Mutational analysis of a nanobody modelled against a Variovorax transporter

The starting design is a nanobody (VHH) that sits against a helix and the adjoining loop of a Variovorax transporter, or possibly one domain of that protein.

Target sequence: MNPDIQLRHDVFAQLNWDPAVNACDVDVCVENGVVTLRGEVADEAQRQAAERAARRTEGLTTLQNRLIVRDSAGLHTLTQRTA

Starting nanobody sequence: QVQLVESGGGLVQAGGSLRLSCAASGRTDSTDAYGWFRQAQGKEREFVATIYESDGSTYYTNSVKGRFTISRDDATNTVYLQMNSLKPEDTAIYYCAAKVYDYGEGKPYPEKTIYWGQGTQVTVSS

Computed backbone of the complex, before any changes:
Amino acid sequence: MNPDIQLRHDVFAQLNWDPAVNACDVDVCVENGVVTLRGEVADEAQRQAAERAARRTEGLTTLQNRLIVRDSAGLHTLTQRTA
Amino acid sequence: QVQLVESGGGLVQAGGSLRLSCAASGRTDSTDAYGWFRQAQGKEREFVATIYESDGSTYYTNSVKGRFTISRDDATNTVYLQMNSLKPEDTAIYYCAAKVYDYGEGKPYPEKTIYWGQGTQVTVSS
Repeated sequence: MNPDIQLRHDVFAQLNWDPAVNACDVDVCVENGVVTLRGEVADEAQRQAAERAARRTEGLTTLQNRLIVRDSAGLHTLTQRTA
Repeated sequence: QVQLVESGGGLVQAGGSLRLSCAASGRTDSTDAYGWFRQAQGKEREFVATIYESDGSTYYTNSVKGRFTISRDDATNTVYLQMNSLKPEDTAIYYCAAKVYDYGEGKPYPEKTIYWGQGTQVTVSS
């Protein structure tokens, strides 16, 4: 398996199974070992919790946290899962 | 509420096999995924495998790929972890988990809850 694909899956597992993190609007991109978190979270505490969870991933060396805090009025119907 | 009860742990020699079971009960109709985790003495609990309810897709941590298989029986609401080619490094308490999203009316985002079982000990001797 492509190492970037496995790393993406491993990061998603850390986000999806951490009880402190709601990653329903979070996407994970990995290119050449560089992990980028993007999308939206409810607040800054969630943004930091997502980063801490992602950093627990074995083999992660470079992480860019590009998550933004979303407006309070949104209603979301989808949860992104690991591939 | 989801209740999870693990069984099937025990002592096995390296190279051996075990099958863990996790009986799920309660409000299981809103479960998004089931997972297996493990915790070795002195270590943090780590992800092992997950199976998603929507399409049956599975994902594994790298150290167990090719050796462990997660599966689910819809008729009995039981989740399994088939563990083959066991190594001493697999020694841990294994936990079943269920991830549930609450899509309540008027909520801006679904709320996530993770339910855990009590754990079952797996010991792999050399």

Residues are numbered sequentially along each chain, without antibody numbering. All structures and binding effects are model predictions, and experiments could show otherwise.

Nanobody residues A33, F37, F47, T50, A97, K99 and I114 gather around target W17, near the end of the helix. Further back along that helix, Y59 lies against target H9, and N62 and K65 meet target Q6. CDR3 reaches the loop through Y109, P110 and K112, while CDR2 contacts target R81. All mutations are in the nanobody. Each mutant is made from and compared with the reference, the best design up to that point.

Mutant 1. Binding to the target under three CDR3 mutations, Y to L at position 101, P to S at 108 and K to I at 112, is predicted to be impaired. The mutant cannot be placed reliably. Y101 and P108 only graze the target in the reference, whereas K112 hydrogen-bonds to the backbone of target L15, N16, D18 and V21. Isoleucine has no side-chain donor, making this the likeliest cause.

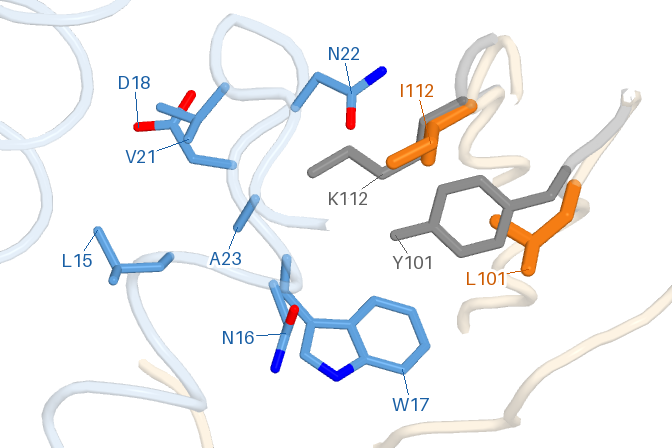
Positions 112 (K to I) and 101 (Y to L) near target L15 to A23, with old side chains gray, new ones orange and target residues blue. Only one of the repeated predictions is pictured each time, with dashes for its possible hydrogen bonds; the discussion ignores those that don't recur across predictions.

Mutant 2. Together, S to Y at position 54 in CDR2, A to P at 98 and Y to E at 101 push predicted binding downward. No dependable pose emerges. The original residues only brush target R81, W17 and N22, respectively, so lost contacts explain little. Proline may distort the base of CDR3.

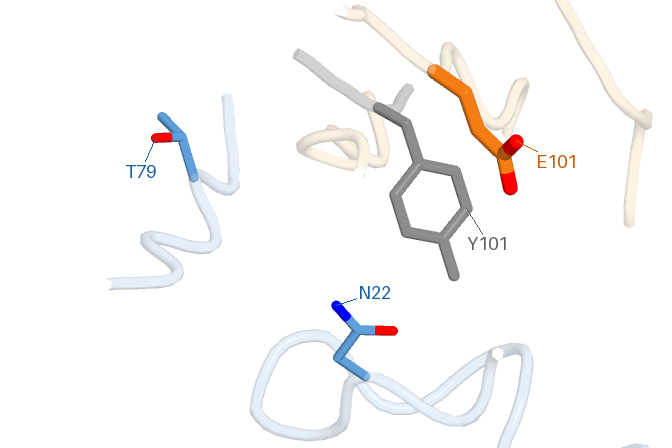
Y to E at position 101, with target N22 and T79.

Mutant 3. Owing to A to L at position 33 in CDR1, K to I at 99 and P to T at 108, the complex is predicted to strengthen. L33 reaches target N16 as well as W17, I99 keeps the lysine's contacts with both, and T108 makes no lasting contact. Y101 gains target C24 and Y109 gains target N22, although T50 leaves target W17 and Y109 loses its hydrogen bond to target R70. More nonpolar surface beside the tryptophan plausibly helps, but no mutation is isolated. All three enter the reference.

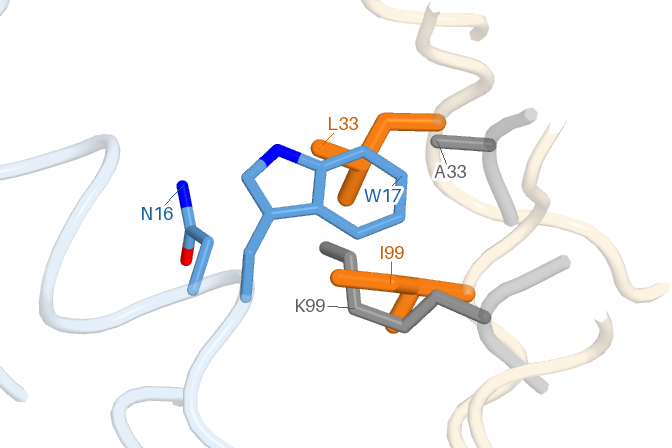
K to I at position 99 and A to L at 33, with target N16 and W17.

Mutant 4. Binding under L to M at position 33, K to F at 112 and I to L at 114 is predicted to be severely impaired, with no reliable pose. The mutations at 33 and 114, which border target W17, keep a nonpolar character. Phenylalanine, however, cannot supply the backbone hydrogen bonds of K112 and is the stronger suspect.

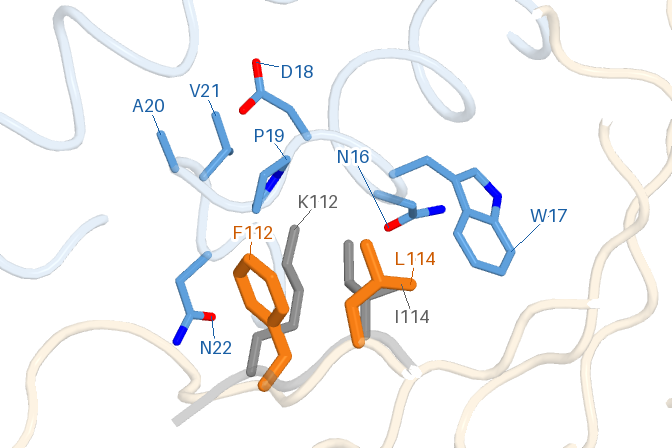
K to F at position 112 and I to L at 114, overlaid on the reference pose beside target N16 to N22.

Mutant 5. Y to F at position 59 and Y to L at 109 push predicted binding downward. F59 still rests on target H9. L109 keeps target A42 and R70 and adds D25, but loses C24 and N22, including the hydrogen bond to the N22 backbone. Y101 gains a hydrogen bond to target N16. The shorter, nonpolar leucine probably spans this loop less well than tyrosine.

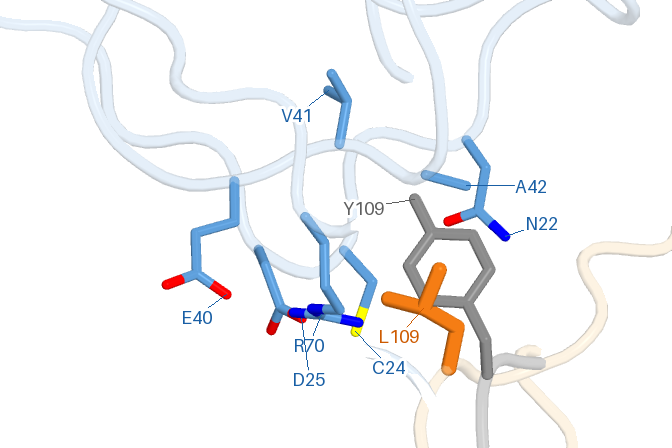
Y to L at position 109, with target N22, C24, D25, A42 and R70.

Mutant 6. Owing to L to F at position 33, A to N at 97 and A to L at 98, the complex is predicted to weaken greatly. The mutant finds no convincing placement. All three side chains grow near target W17, and asparagine adds polarity where A97 meets the ring, so crowding or poor chemical matching is plausible.

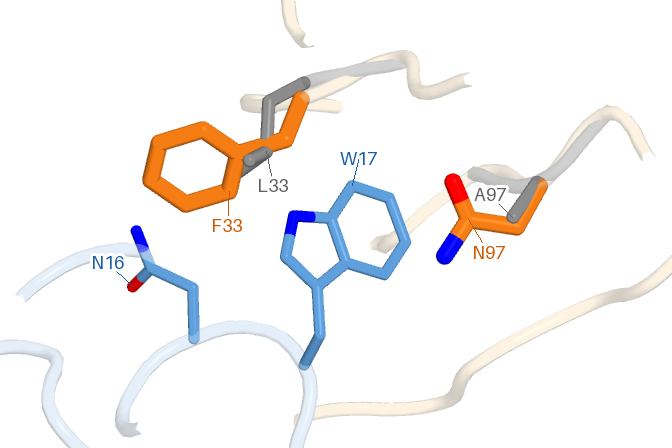
L to F at position 33 and A to N at 97, overlaid on the reference pose with target N16 and W17.

Mutant 7. Binding under P to H at position 110 and K to V at 112 is predicted to be strongly impaired, and the pose is uncertain. P110 normally lies against target C24 and bonds through its backbone to target N22. Histidine may loosen that turn, while valine removes the donor at 112.

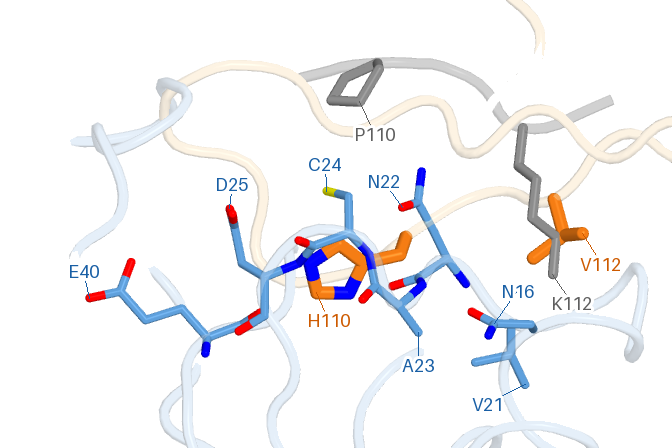
K to V at position 112 and P to H at 110, overlaid on the reference pose near target N16 and V21 to D25.

Mutant 8. Y to R at position 59, Y to R at 101 and Y to F at 103 push predicted binding far downward, leaving no trustworthy pose. Y103 has no regular contact in the reference, but Y59 covers target H9 and Y101 covers target C24. Flexible, charged arginines may be poor substitutes for these rings.

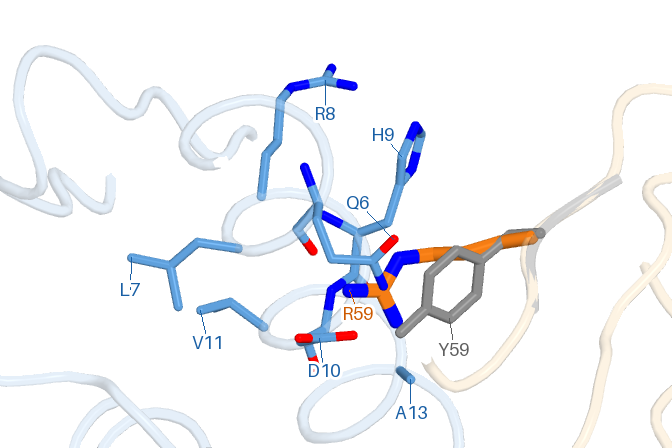
Y to R at position 59, overlaid on the reference pose beside target Q6 to V11 and A13.

Mutant 9. Owing to A to M at position 97 and K to Y at 112, the complex is predicted to weaken sharply. Its arrangement is unresolved. Methionine may crowd target W17, and a tyrosine hydroxyl is unlikely to serve several backbone acceptors at once as the lysine ammonium group can.

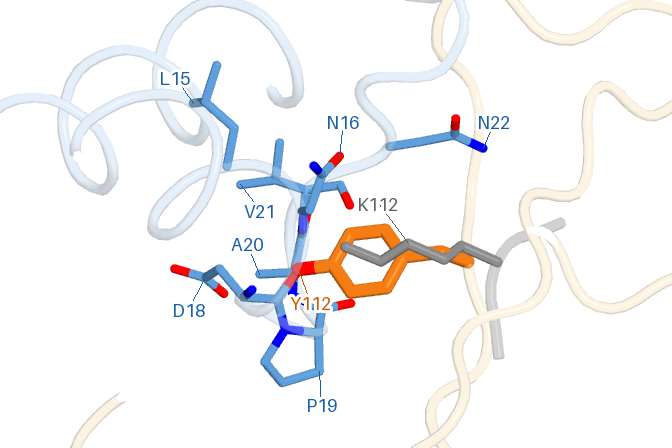
K to Y at position 112, overlaid on the reference pose with target L15, N16 and D18 to N22.

Mutant 10. Binding under Y to W at position 101 and Y to A at 109 is predicted to be impaired. W101 keeps target C24 and adds N22. A109 gives up the tyrosine's contacts with target N22, C24, A42 and R70, which probably outweighs anything the tryptophan offers.

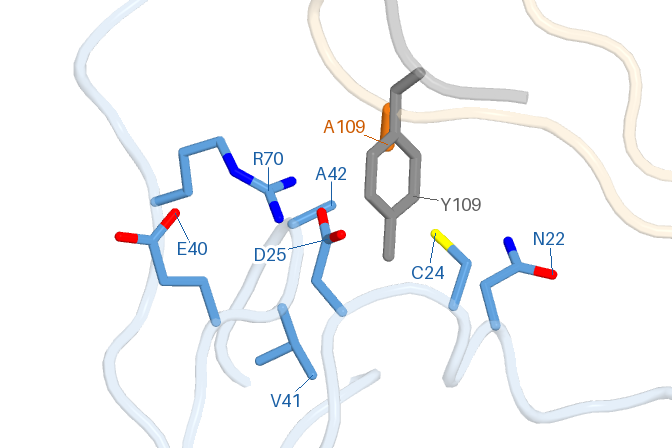
Y to A at position 109, with target N22, C24, A42 and R70.

Mutant 11. Y to R at position 59, Y to N at 101 and P to Q at 110 push predicted binding steeply downward. No pose can be assigned with confidence. Polar side chains replace the ring on target H9 and both rings on target C24, presumably weakening two regions at once.

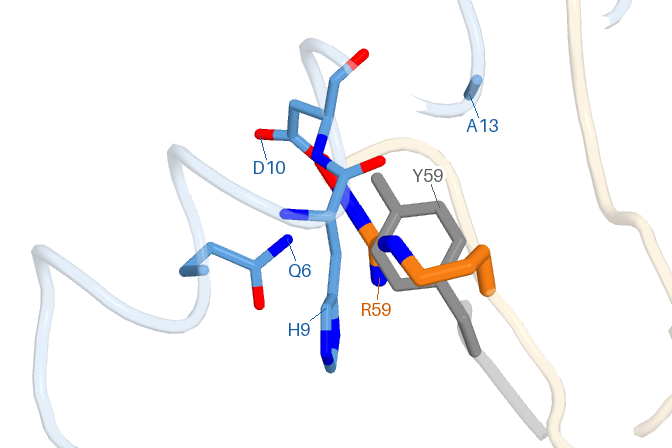
Y to R at position 59, with target Q6, H9, D10 and A13.

Mutant 12. Owing to Y to K at position 52 in CDR2 and A to S at 98, the complex is predicted to strengthen greatly. The new side chains do not directly explain this: K52 loses the tyrosine's hydrogen bond to target N16 and makes no stable contact, and S98, like alanine, only skims target W17. Nearby, L33 trades target W17 for F12, and T50 gains both. Removing the tyrosine may let the nanobody settle against this aromatic face of the helix, though the two mutations are not separated. Both enter the reference.

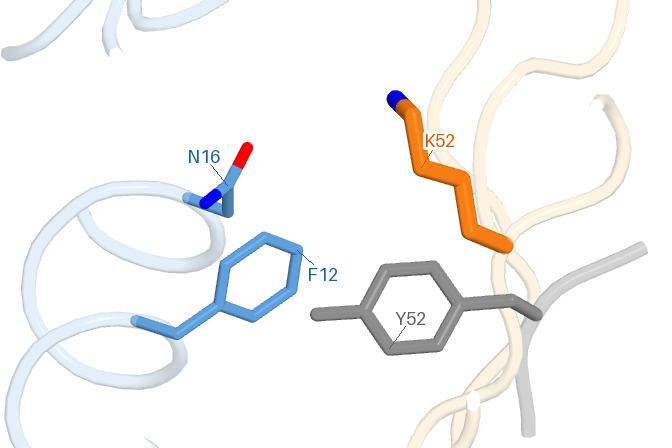
Y to K at position 52, with target F12 and N16.

Mutant 13. Binding under Y to M at position 59 and T to N at 108 is predicted to be heavily impaired. M59 still touches target H9 and F12, and position 108 remains marginal to target R70. However, T50 loses target F12 and the Y60 backbone loses its hydrogen bonds to target Q6 and H9, while Y101 gains one to target N16. A rigid ring at 59 may help seat this region on the helix.

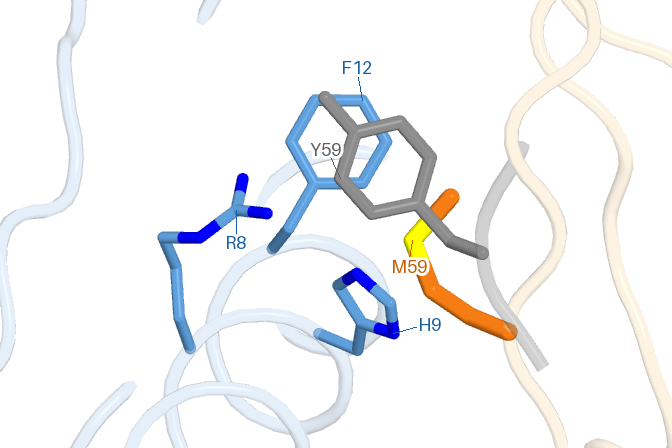
Y to M at position 59, with target R8, H9 and F12.

Mutant 14. S to A at position 98, I to L at 99 and T to S at 108 push predicted binding downward. A98 stays peripheral to target W17, L99 keeps target N16 and W17, S108 adds a backbone hydrogen bond to target R70, and L33 regains target W17. These contacts do not explain the decline; serine at 98 or branched residues at 99 and 108 may support the shape of CDR3.

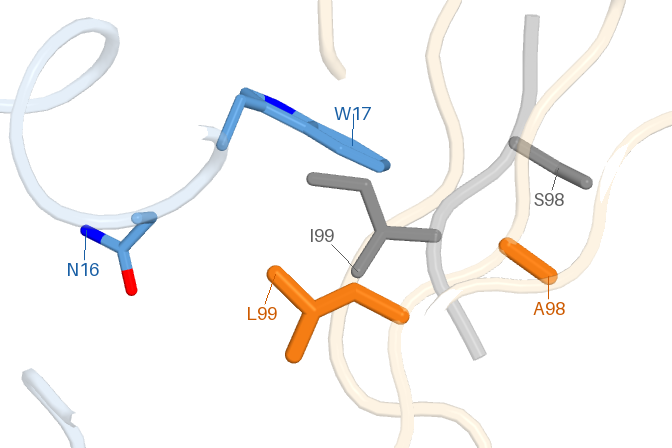
I to L at position 99 and S to A at 98, with target N16 and W17.

Mutant 15. Owing to T to I at position 58, S to E at 98 and Y to F at 109, the complex is predicted to weaken markedly. Positions 58 and 98 stay at the fringe of the interface. F109 keeps most of the tyrosine's packing and adds target D25, but loses target N22 and its backbone hydrogen bond. Y101 also leaves target N22, F47 leaves target W17, and Y60 loses its bond to target H9. The missing hydroxyl may contribute, as may a new charge near the tryptophan.

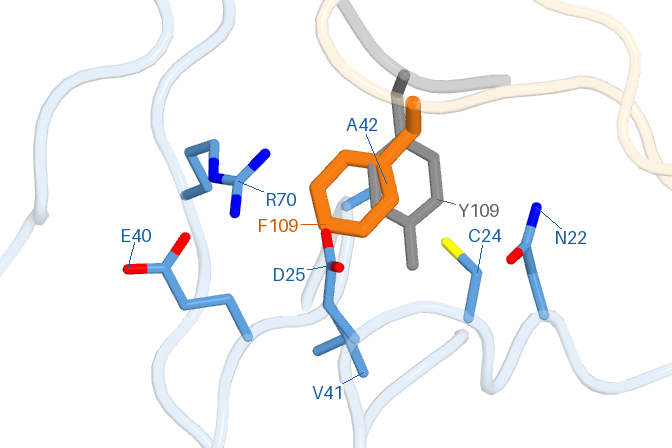
Y to F at position 109, with target N22, C24, D25, V41, A42 and R70.

Mutant 16. Binding under I to L at position 99 and Y to L at 109 is predicted to be severely impaired. L99 retains target N16 and W17, but L109 touches only target N22 and A42, without a hydrogen bond. Y101 exchanges its bond to the target C24 backbone for one to target N16, and T50 and Y60 each lose a helix contact. Reduced loop coverage is a likely cause, although L99 also appears in mutant 14 and may share responsibility.

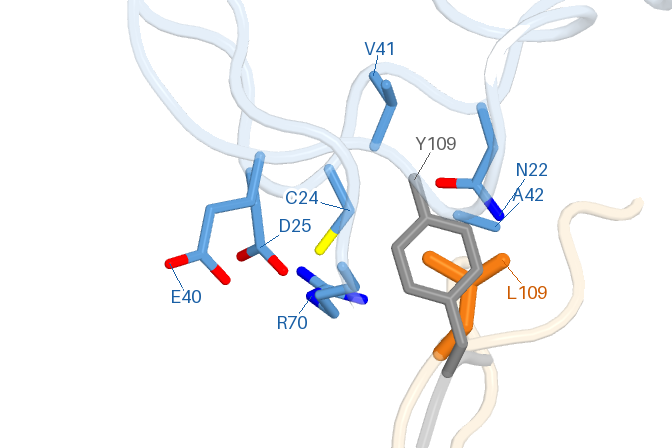
Y to L at position 109, with target N22, C24, V41, A42 and R70.

Mutant 17. Y to L at position 101 and P to R at 110 push predicted binding far downward. L101 keeps target C24 but loses N22 and the hydrogen bonds to the A23 and C24 backbone. R110 forms a salt bridge with target D25 in place of the proline's contacts. The pose shifts and Y109 leaves target N22, so the new charge pair apparently cannot make up for a poorer fit to the loop.

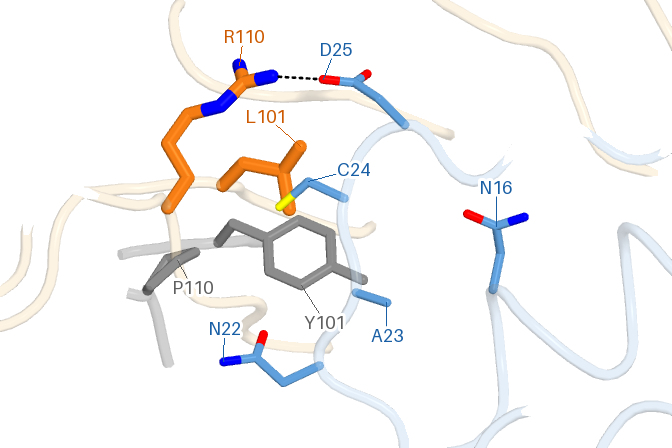
Y to L at position 101 and P to R at 110, with target N16 and N22 to D25.

Mutant 18. Owing to Y to S at position 34, Y to N at 59 and K to D at 112, the complex is predicted to weaken greatly, with no credible pose. Y34 only grazes target W17, but Y59 covers target H9 and F12. Aspartate at 112 would bring negative charge toward the target carbonyls that presumably accept the lysine's hydrogen bonds.

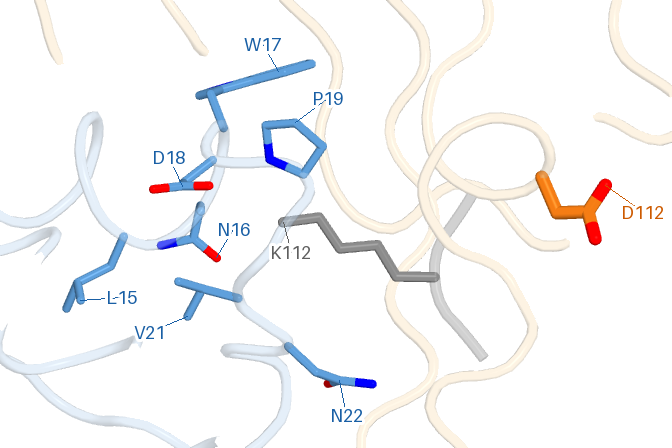
K to D at position 112, overlaid on the reference pose with target L15 to P19, V21 and N22.

Mutant 19. Binding under T to N at position 58 and Y to P at 101 is predicted to be strongly impaired. Neither new residue holds a contact. T58 only brushes target H9 in the reference, whereas Y101 engages target N22, A23 and C24. Y109 also loses target N22 and V41, suggesting that the two tyrosines support each other or that proline reshapes CDR3.

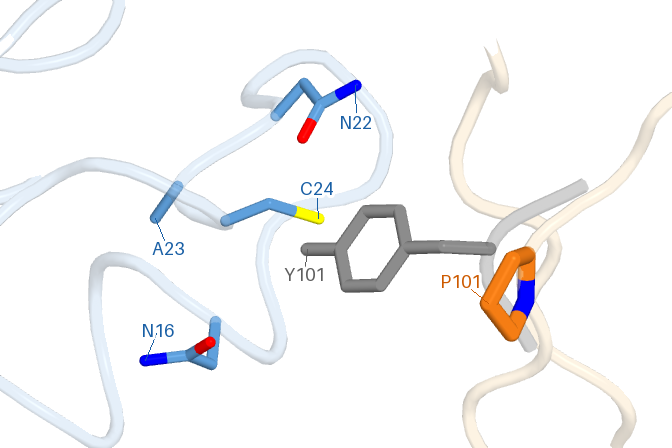
Y to P at position 101, with target N16, N22, A23 and C24.

The best design is mutant 12, which has a confidently modelled interface and is predicted to bind far better than the start. It carries A to L at position 33, Y to K at 52, A to S at 98, K to I at 99 and P to T at 108.

Final nanobody sequence: QVQLVESGGGLVQAGGSLRLSCAASGRTDSTDLYGWFRQAQGKEREFVATIKESDGSTYYTNSVKGRFTISRDDATNTVYLQMNSLKPEDTAIYYCASIVYDYGEGKTYPEKTIYWGQGTQVTVSS

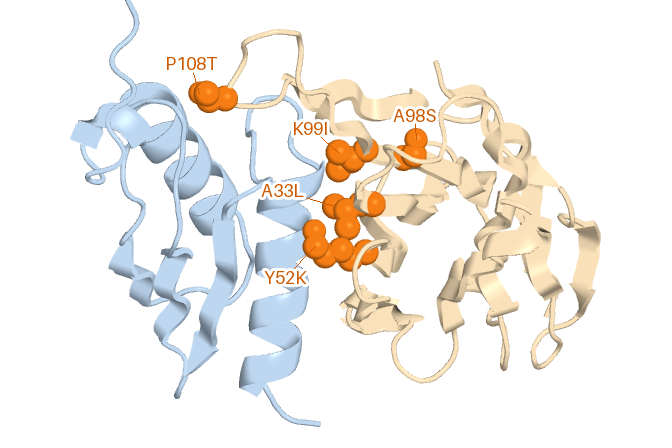
The whole final complex, with the target pale blue, the nanobody pale orange and side chains that differ from the start as orange spheres.

The predictions favor a largely nonpolar surface against target F12 and W17, formed by nanobody L33, F37, F47, T50, I99 and I114, with small residues at 97 and 98. Further back along the helix they favor tyrosine at 59 against target H9 and F12, beside the backbone hydrogen bonds of Y60. Lysine at 52 accompanies the largest predicted gain despite making no lasting contact.

At the helix end and loop, the predictions favor side chains that bond to the target backbone: lysine at 112 for target N16, D18 and V21, and tyrosines at 101 and 109 for target N22 to C24, with proline retained at 110. They disfavor replacing any of these, adding bulk at 97 or 98, and trading loop fit for a salt bridge. Every mutant lacking K112 loses a reliable pose, but because mutations always come in groups, each single-position preference remains an inference.